Editing a minibinder against a DUF3168 protein

A phenylalanine offers its aromatic ring from a strand of the target, a DUF3168 domain-containing protein from Bacillales, in a site that mixes hydrophobic side chains with acidic loops. An 82-residue minibinder was edited against this site. All structures and binding outcomes here came from computation, not experiment.

Target sequence: MIDLKPEIRQALLNNAALVSLLGGQKIWPEVAPDGTPEPYVTFFELVNVDELYADDQAHGSEIHFQVDVWSKGNTGPIAVEVNKTMETLGFYRTGAVDLYEDDTKTYHKALRYKINLEKE

Starting binder: GKKLRAIKSEEELRAFIREEVEEYIKKGKLLPSEAEGVIEEVAASAVERFRRMSAKDQRKFVRNFVKVLVAEAKRARERRAQ

Modelled complex:
């Protein structure tokens, strides 16, 4: 199984506009450390149950990621920079939802992406 | 209780996911017919990683993911119902 997490994290960190909007290198796999000040970004690979046992694995790989943005302010500018980076890596956006976290009074945007890696 | 215990098996993980999903159904935010799909999608991704997470992080991951899928289900229903 191909692990793209290090490449995604490095690409996001290399986006200077994104890091500036976050106020630091606040990009974490899966879950941010407790007390991480907003805004911040997390990301993780989704396991696509429809693809897990299909012939497509023998032919190539379809890889899915979710990138979550949390902010007390507007998530839009951060999401734009995330999207630019993910598209540069070859991902296509497959979904976007906006949520509000009542407990922390935080805007949350979840972005979903996929990439098809061709068999060599 | 006062201190969270780490989820240690896939069986316990699925039980926790189901509890979270059932709460959304009780609140009318997820249809019962949508439950199995949400549970399976969360479980498939969580099984790959939950053993290396703290008890707190396991729950944060599952709760966030369930919430996202509930929101996606709602948007899909709204698109069909207009």
């Amino acid at each position: 199984m191909i692990d793209l997490k290090p490449e995604i994290r490095q690409a996001l960190l290399n986006n200077a506009a994104l890091v500036s909007l976050l106020g630091g290198q606040k990009i974490w796999p899966e879950v941010a450390p407790d007390g991480t000040p907003e805004p911040y970004v997390t990301f993780f690979e989704l396991v696509n149950v429809d693809e897990l046992y299909a012939d497509d694995q023998a032919h190539g790989s379809e890889i899915h990621f979710q990138v979550d943005v949390w902010s007390k302010g507007n998530t839009g500018p951060i999401a734009v920079e995330v999207n630019k980076t993910m598209e540069t890596l070859g991902f296509y956006r497959t979904g976007a939802v906006d949520l509000y976290e009542d407990d922390t009074k935080t805007y949350h945007k979840a972005l979903r992406y996929k990439i098809n890696l061709e068999k060599e | 209780g006062k201190k969270l215990r780490a989820i240690k098996s896939e069986e316990e993980l699925r039980a926790f996911i189901r509890e979270e999903v059932e709460e959304y159904i009780k609140k009318g935010k997820l249809l019962p017919s949508e439950a199995e799909g949400v549970i399976e999608e969360v479980a498939a991704s969580a099984v790959e990683r939950f053993r290396r997470m703290s008890a707190k992080d396991q729950r944060k991951f599952v709760r966030n993911f369930v919430k996202v899928l509930v929101a996606e289900a709602k948007r899909a229903r709204e698109r069909r119902a207009q």

Initially, Phe61 and Phe65 on the binder's third helix and Arg49 on its second lay against that ring, target Phe44. Salt bridges reached target Glu30, Asp34, Glu101 and Arg112. Each design was built from and compared with the best so far, called the reference, and edits were kept only when predicted binding improved.

With M53E+D57M+E72I, predicted binding came out far weaker than for the reference. On helix 3, Met57 spread over target Val31, Pro33 and Asp34, but Ile72 gave up the salt bridge to target Arg112. In the binder's loop, Glu53 only grazed target Glu30, where methionine had packed. Losing a charge pair while bringing acids together may explain the drop.

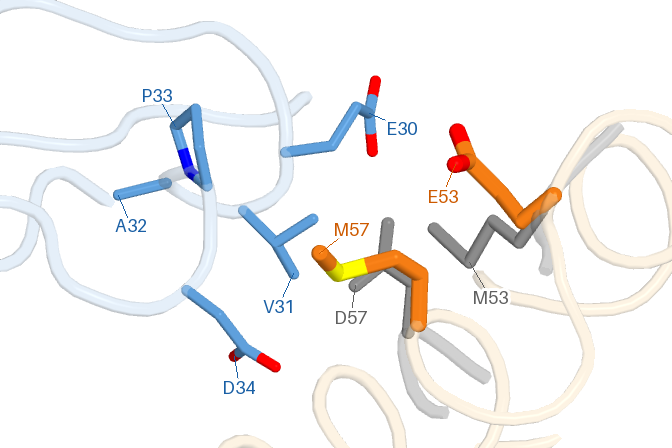
D57M and M53E, with old side chains gray, new ones orange, and target Glu30, Val31, Pro33 and Asp34 blue. Dashes in these pictures mark polar contacts in a single prediction; the discussion ignores those that don't recur across predictions.

Had the binder taken on R52I+K56E+K60R, the expected result would have been a loss of binding. Ile52 on helix 2 lost the salt bridge to target Glu30. On helix 3, Arg60 still paired with target Asp34, but Glu56 faced that acid with a like charge, probably turning attraction into repulsion.

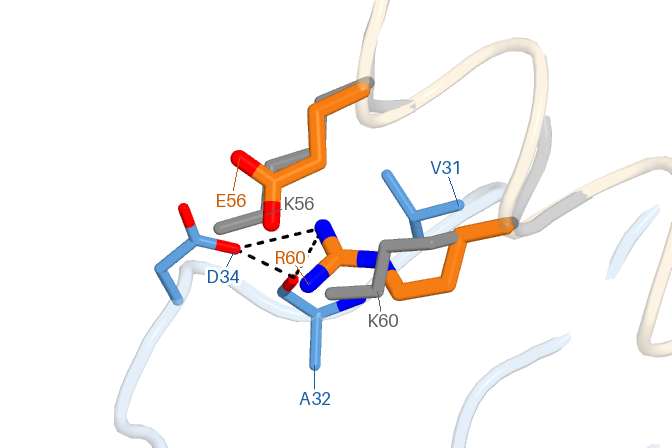
K60R and K56E beside target Val31, Ala32 and Asp34.

The N64P variant's predicted affinity rose above that of the reference. Asparagine on helix 3 had only brushed target Trp70, whereas proline packed against it. Proline often disturbs a helix, but its nonpolar ring sits well on an aromatic face, which likely mattered more here. This design became the reference.

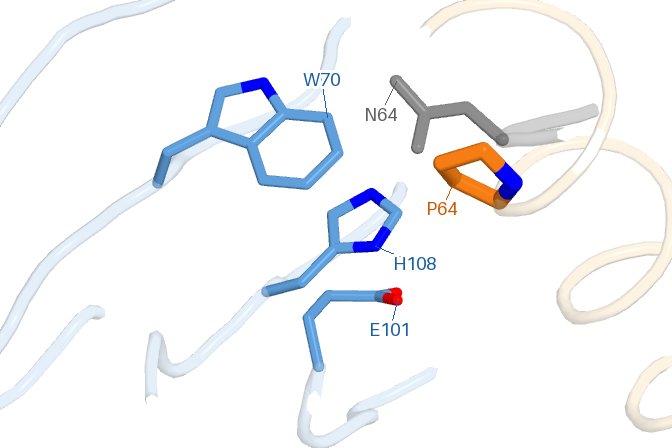
N64P with target Trp70, Glu101 and His108.

G37H was worth a look, because it left computed binding about where it was. Glycine on helix 2 had no lasting contact, and histidine merely skimmed target Val49 and Asp50, apparently too lightly to matter. The edit was not kept.

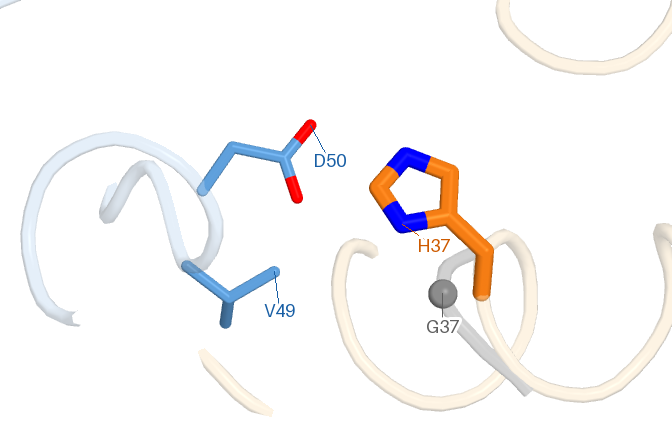
G37H near target Val49 and Asp50.

Carrying S45F+R49K+K67F, the binder was predicted to bind far worse than the reference. It could not be placed reliably, so its new contacts were unknown. Previously, binder Ser45 and Lys67 had hydrogen-bonded to the backbone of target Val47 and Tyr100, respectively, which phenylalanine side chains cannot do. Binder Arg49 had paired with target Glu30.

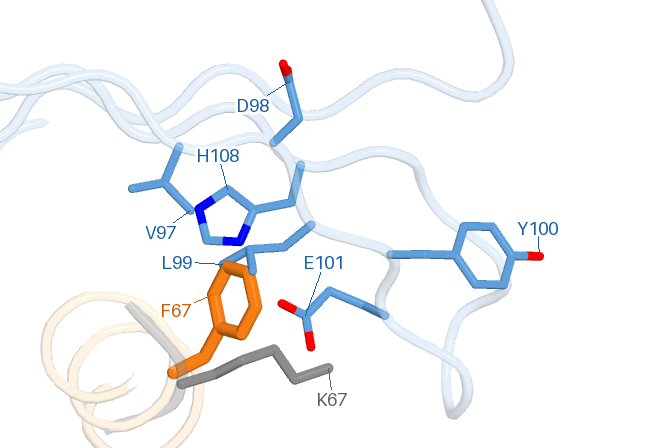
K67F laid onto the earlier design's pose, near target Leu99, Tyr100 and Glu101.

With D57F+F65Y+K67E, all on helix 3, the modelled association deteriorated sharply, and no trustworthy arrangement emerged. In the reference, Asp57 had rested on target Val31, Phe65 on target Phe44 and Leu46, and Lys67 had paired with target Glu101. Reversing that lysine's charge or burying a hydroxyl could each have been costly.

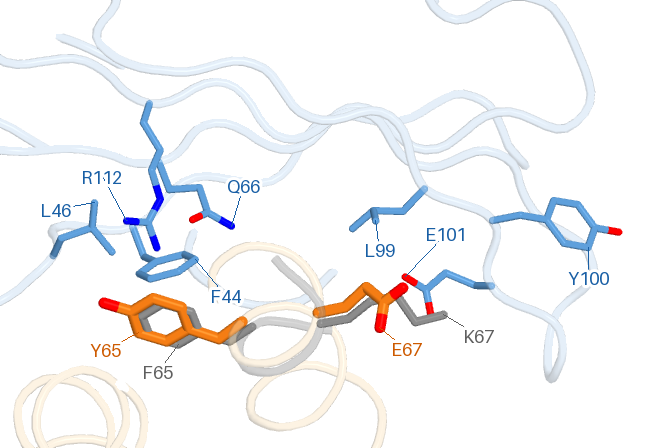
F65Y and K67E laid onto the earlier design's pose, with target Phe44, Leu46 and Glu101.

With A44M+K60F+A71G, computed binding came out far weaker than for the reference, and the binder's placement was uncertain. The binder's alanines had fitted against target Val47 and Val97, while Lys60 had held target Ala32 and Asp34. Crowding by methionine, the lost charge and a helix loosened by glycine were all possible causes.

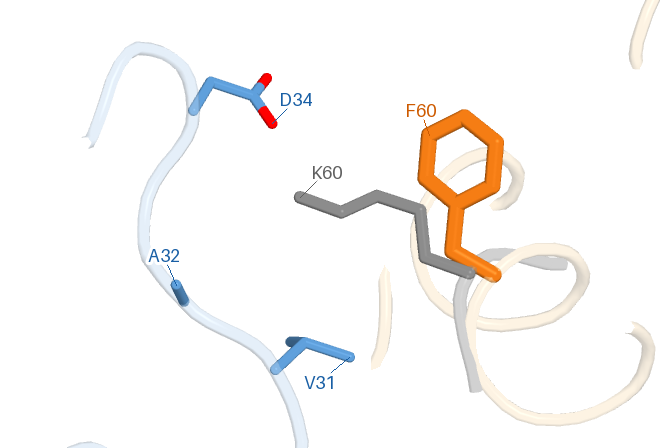
K60F laid onto the earlier design's pose, beside target Val31, Ala32 and Asp34.

Had the binder adopted E41K+E48Q+R52A on helix 2, the predicted result would have been little change in binding. Lys41 and Ala52 forfeited salt bridges to target Arg112 and Glu30, while Gln48 gained packing against target Val47. Either the effects cancelled or those bridges contributed little.

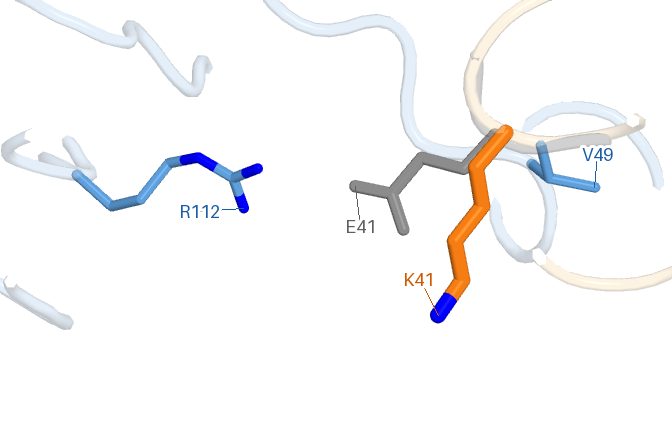
E41K with target Val49 and Arg112.

The G37H+E48Q+R49Y variant's computed affinity climbed above that of the reference. Along helix 2, His37 lay against target Val49 and hydrogen-bonded to target Asp50, while Gln48 made no stable contact. Tyr49 lacked arginine's salt bridge but still packed against target Glu30 and Phe44, with a hydrogen bond to the backbone of target Glu45. Since G37H alone had changed little, tyrosine may have contributed, though no design isolated it. All three edits entered the reference.

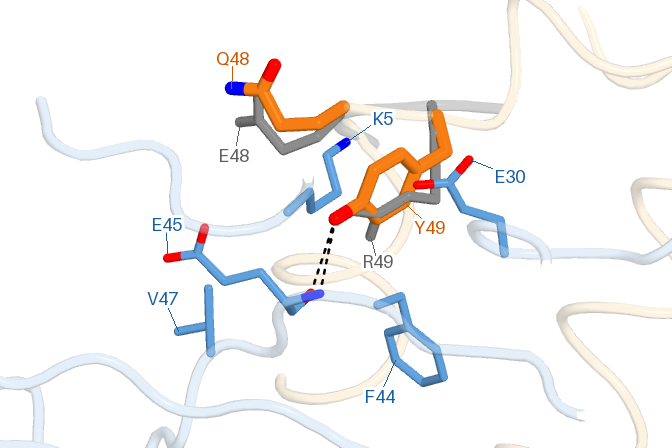
R49Y and E48Q among target Glu30, Phe44, Glu45 and Val47.

H37R+D57Y+F61L deserved a look, because it impaired predicted binding. Binder Arg37 formed a salt bridge with target Asp50, Tyr57 hydrogen-bonded to target Glu30, and Leu61 kept phenylalanine's partners. Binder Met53 lost its packing on target Glu30, and Lys60 its bond to target Ala32, but these mixed changes did not clearly explain the decline.

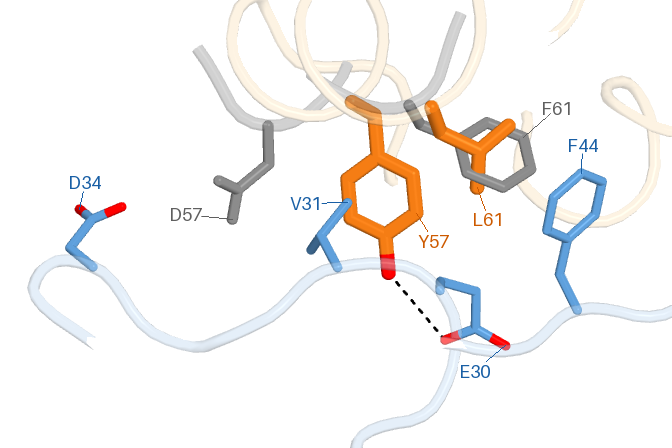
F61L and D57Y with target Glu30, Val31 and Phe44.

Carrying Y49H+F65M+V68L, the binder was expected to bind far worse than the reference. Its His49 held target Glu30 but let go of Phe44 and the Glu45 backbone, and its His37 lost target Val49 and Asp50. On helix 3, Met65 stayed against target Phe44 and Leu68 additionally reached target Val97. Thinner aromatic packing around target Phe44 was one plausible cause.

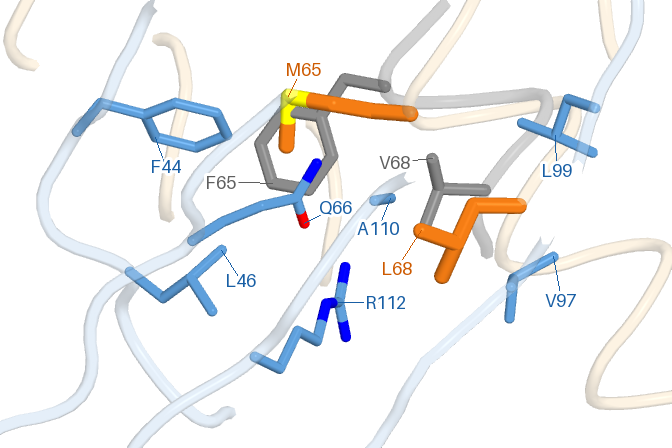
V68L and F65M with target Phe44, Val97, Leu99 and Ala110.

With E41Q+K60W+E72L, the computed association worsened greatly. Binder Lys60 had gripped target Ala32 and Asp34, but Trp60 lay on target Val97 and Leu99 instead, suggesting that the whole binder had shifted. Its Gln41 had no steady partner, Leu72 left target Val97, and His37 came away from target Val49 and Asp50.

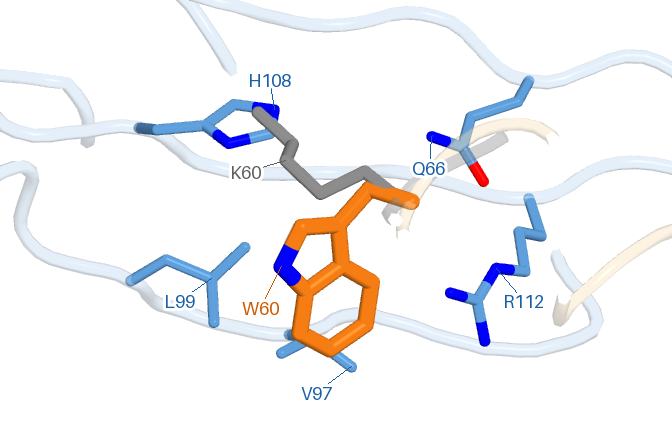
K60W near target Val97 and Leu99, with the old binder laid onto the new pose.

With Y49E+F61L+K67T, predicted binding came out much weaker than for the reference. Binder Glu49 replaced tyrosine's packing with a negative charge beside target Glu30. Binder Thr67 still touched target Leu99 but lost the bonds to Tyr100 and Glu101, while binder Leu61 kept the same neighbours. Poorer charge matching probably outweighed gains such as a salt bridge from binder Arg63 to target Asp103.

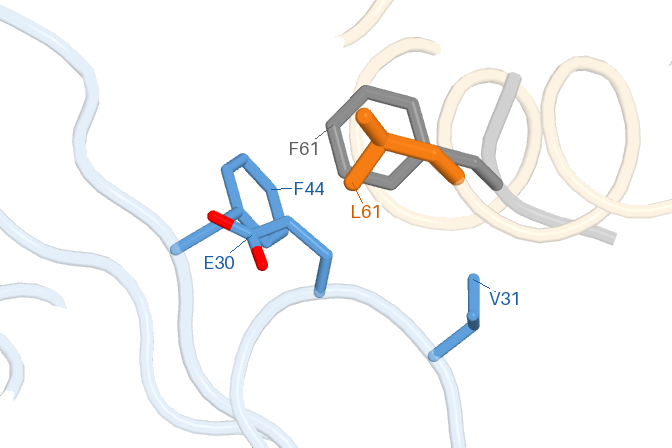
F61L beside target Glu30, Val31 and Phe44.

Had the binder taken on S45M, the modelled result would have been weaker binding. Serine on helix 2 had touched target Leu46 and hydrogen-bonded to the Val47 backbone. Methionine leaned on target Phe44 instead, binder Tyr49 lost that ring, and binder His37 lost its partners. The longer side chain may have nudged the helix out of place.

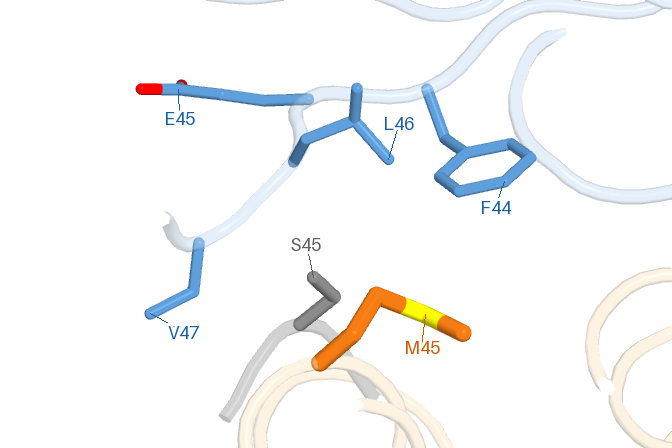
S45M with target Phe44, Leu46 and Val47.

The E40P+S45A+Y49F variant's predicted affinity stayed roughly level with the reference. On helix 2, Pro40 loosened the contact with target Val49, and removing the hydroxyls at positions 45 and 49 removed their bonds to the target backbone. New packing, including binder Ala45 on target Phe44 and binder Met53 on target Val31, may have compensated.

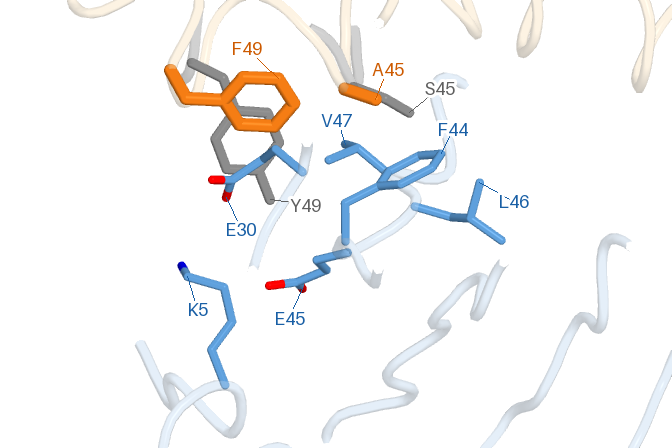
Y49F and S45A among target Glu30, Phe44, Glu45 and Val47.

E41K+Y49W+D57H merited a look, because it reduced computed binding. Binder Lys41 set a positive charge near target Arg112, and binder Trp49 retained only target Glu30. Binder His57 hydrogen-bonded to target Asp34, which lost its salt bridge to binder Lys60. E41K had been tolerated in other company, so repulsion alone was an uncertain explanation.

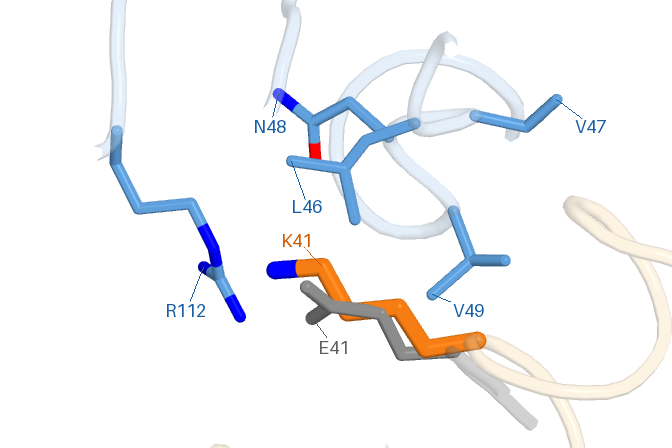
E41K near target Val47, Val49 and Arg112.

Carrying E41Q+S45T+R75Q, the binder was predicted to bind better than the reference. On helix 2, Gln41 exchanged the salt bridge to target Arg112 for hydrogen bonds to the backbone of target Val47 and Val49. Binder Thr45 kept serine's contacts and, with an extra methyl group, also reached target Phe44. Gln75 on helix 3 lost arginine's bond to the backbone of target Ala96. A closer fit along helix 2 was the likely benefit, and all three edits were carried forward.

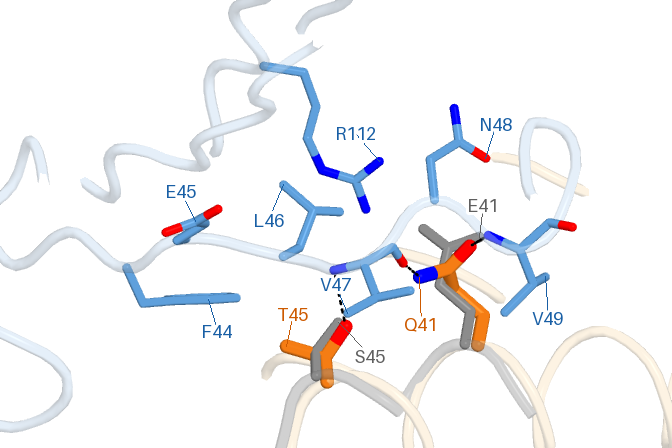
E41Q and S45T with target Phe44, Val47, Val49 and Arg112.

With Y49V+F61H+V68L, the modelled association seemed to deteriorate. Binder Val49 kept target Glu30 but no longer reached Phe44 or the Glu45 backbone, and binder His61 lost target Glu30. Binder Leu68 again added target Val97, while binder Phe65 lost target Gln66. The smaller side chains at 49 and 61 probably covered the site less well, and the reference stood.

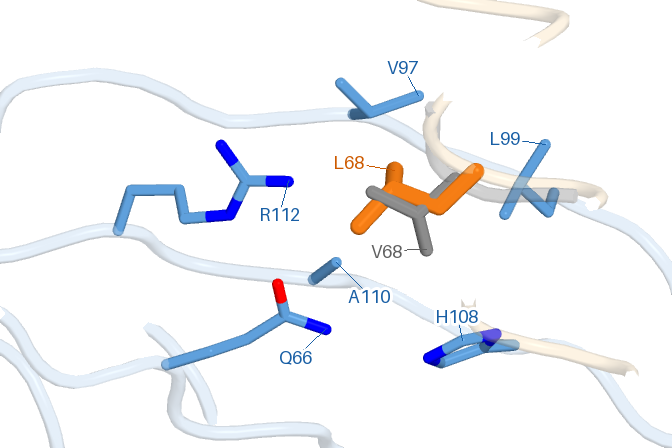
V68L with target Val97, Leu99 and Ala110.

The best design overall carried G37H+E41Q+S45T+E48Q+R49Y+N64P+R75Q. It was predicted to bind far better than the starting binder, with a confidently modelled interface.

Final binder: GKKLRAIKSEEELRAFIREEVEEYIKKGKLLPSEAEHVIEQVAATAVQYFRRMSAKDQRKFVRPFVKVLVAEAKQARERRAQ

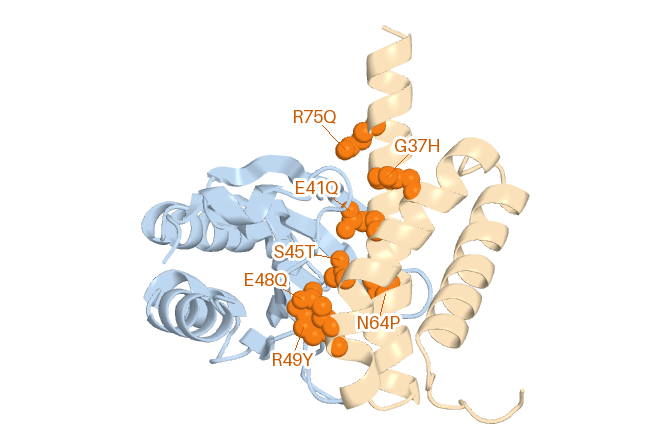
The whole final complex, with the target pale blue, the binder pale orange and side chains that differ from the start as orange spheres.

The predictions favored a binder that surrounded target Phe44 with aromatic side chains at positions 49, 61 and 65 and set Pro64 against target Trp70, the only gain traced to a single edit. On helix 2, they favored neutral polar side chains, Gln41, Thr45, Gln48 and Tyr49, bonding to the target backbone from Glu45 to Val49, with binder His37 reaching target Asp50. Compact Ala44 and Val68 supplied further hydrophobic packing from the binder. At the edges, the preferred pattern paired binder Lys56 and Lys60 with target Asp34, binder Lys67 with target Glu101, and binder Glu72 with target Arg112.

The predictions disfavored a bulky side chain at binder position 45, new acids facing target Glu30, Asp34 or Glu101, aromatic replacements for Lys60 or Lys67, and smaller substitutes for the binder's central aromatic residues. Apart from S45M, those warnings came from combined edits, so they applied less certainly to any one position.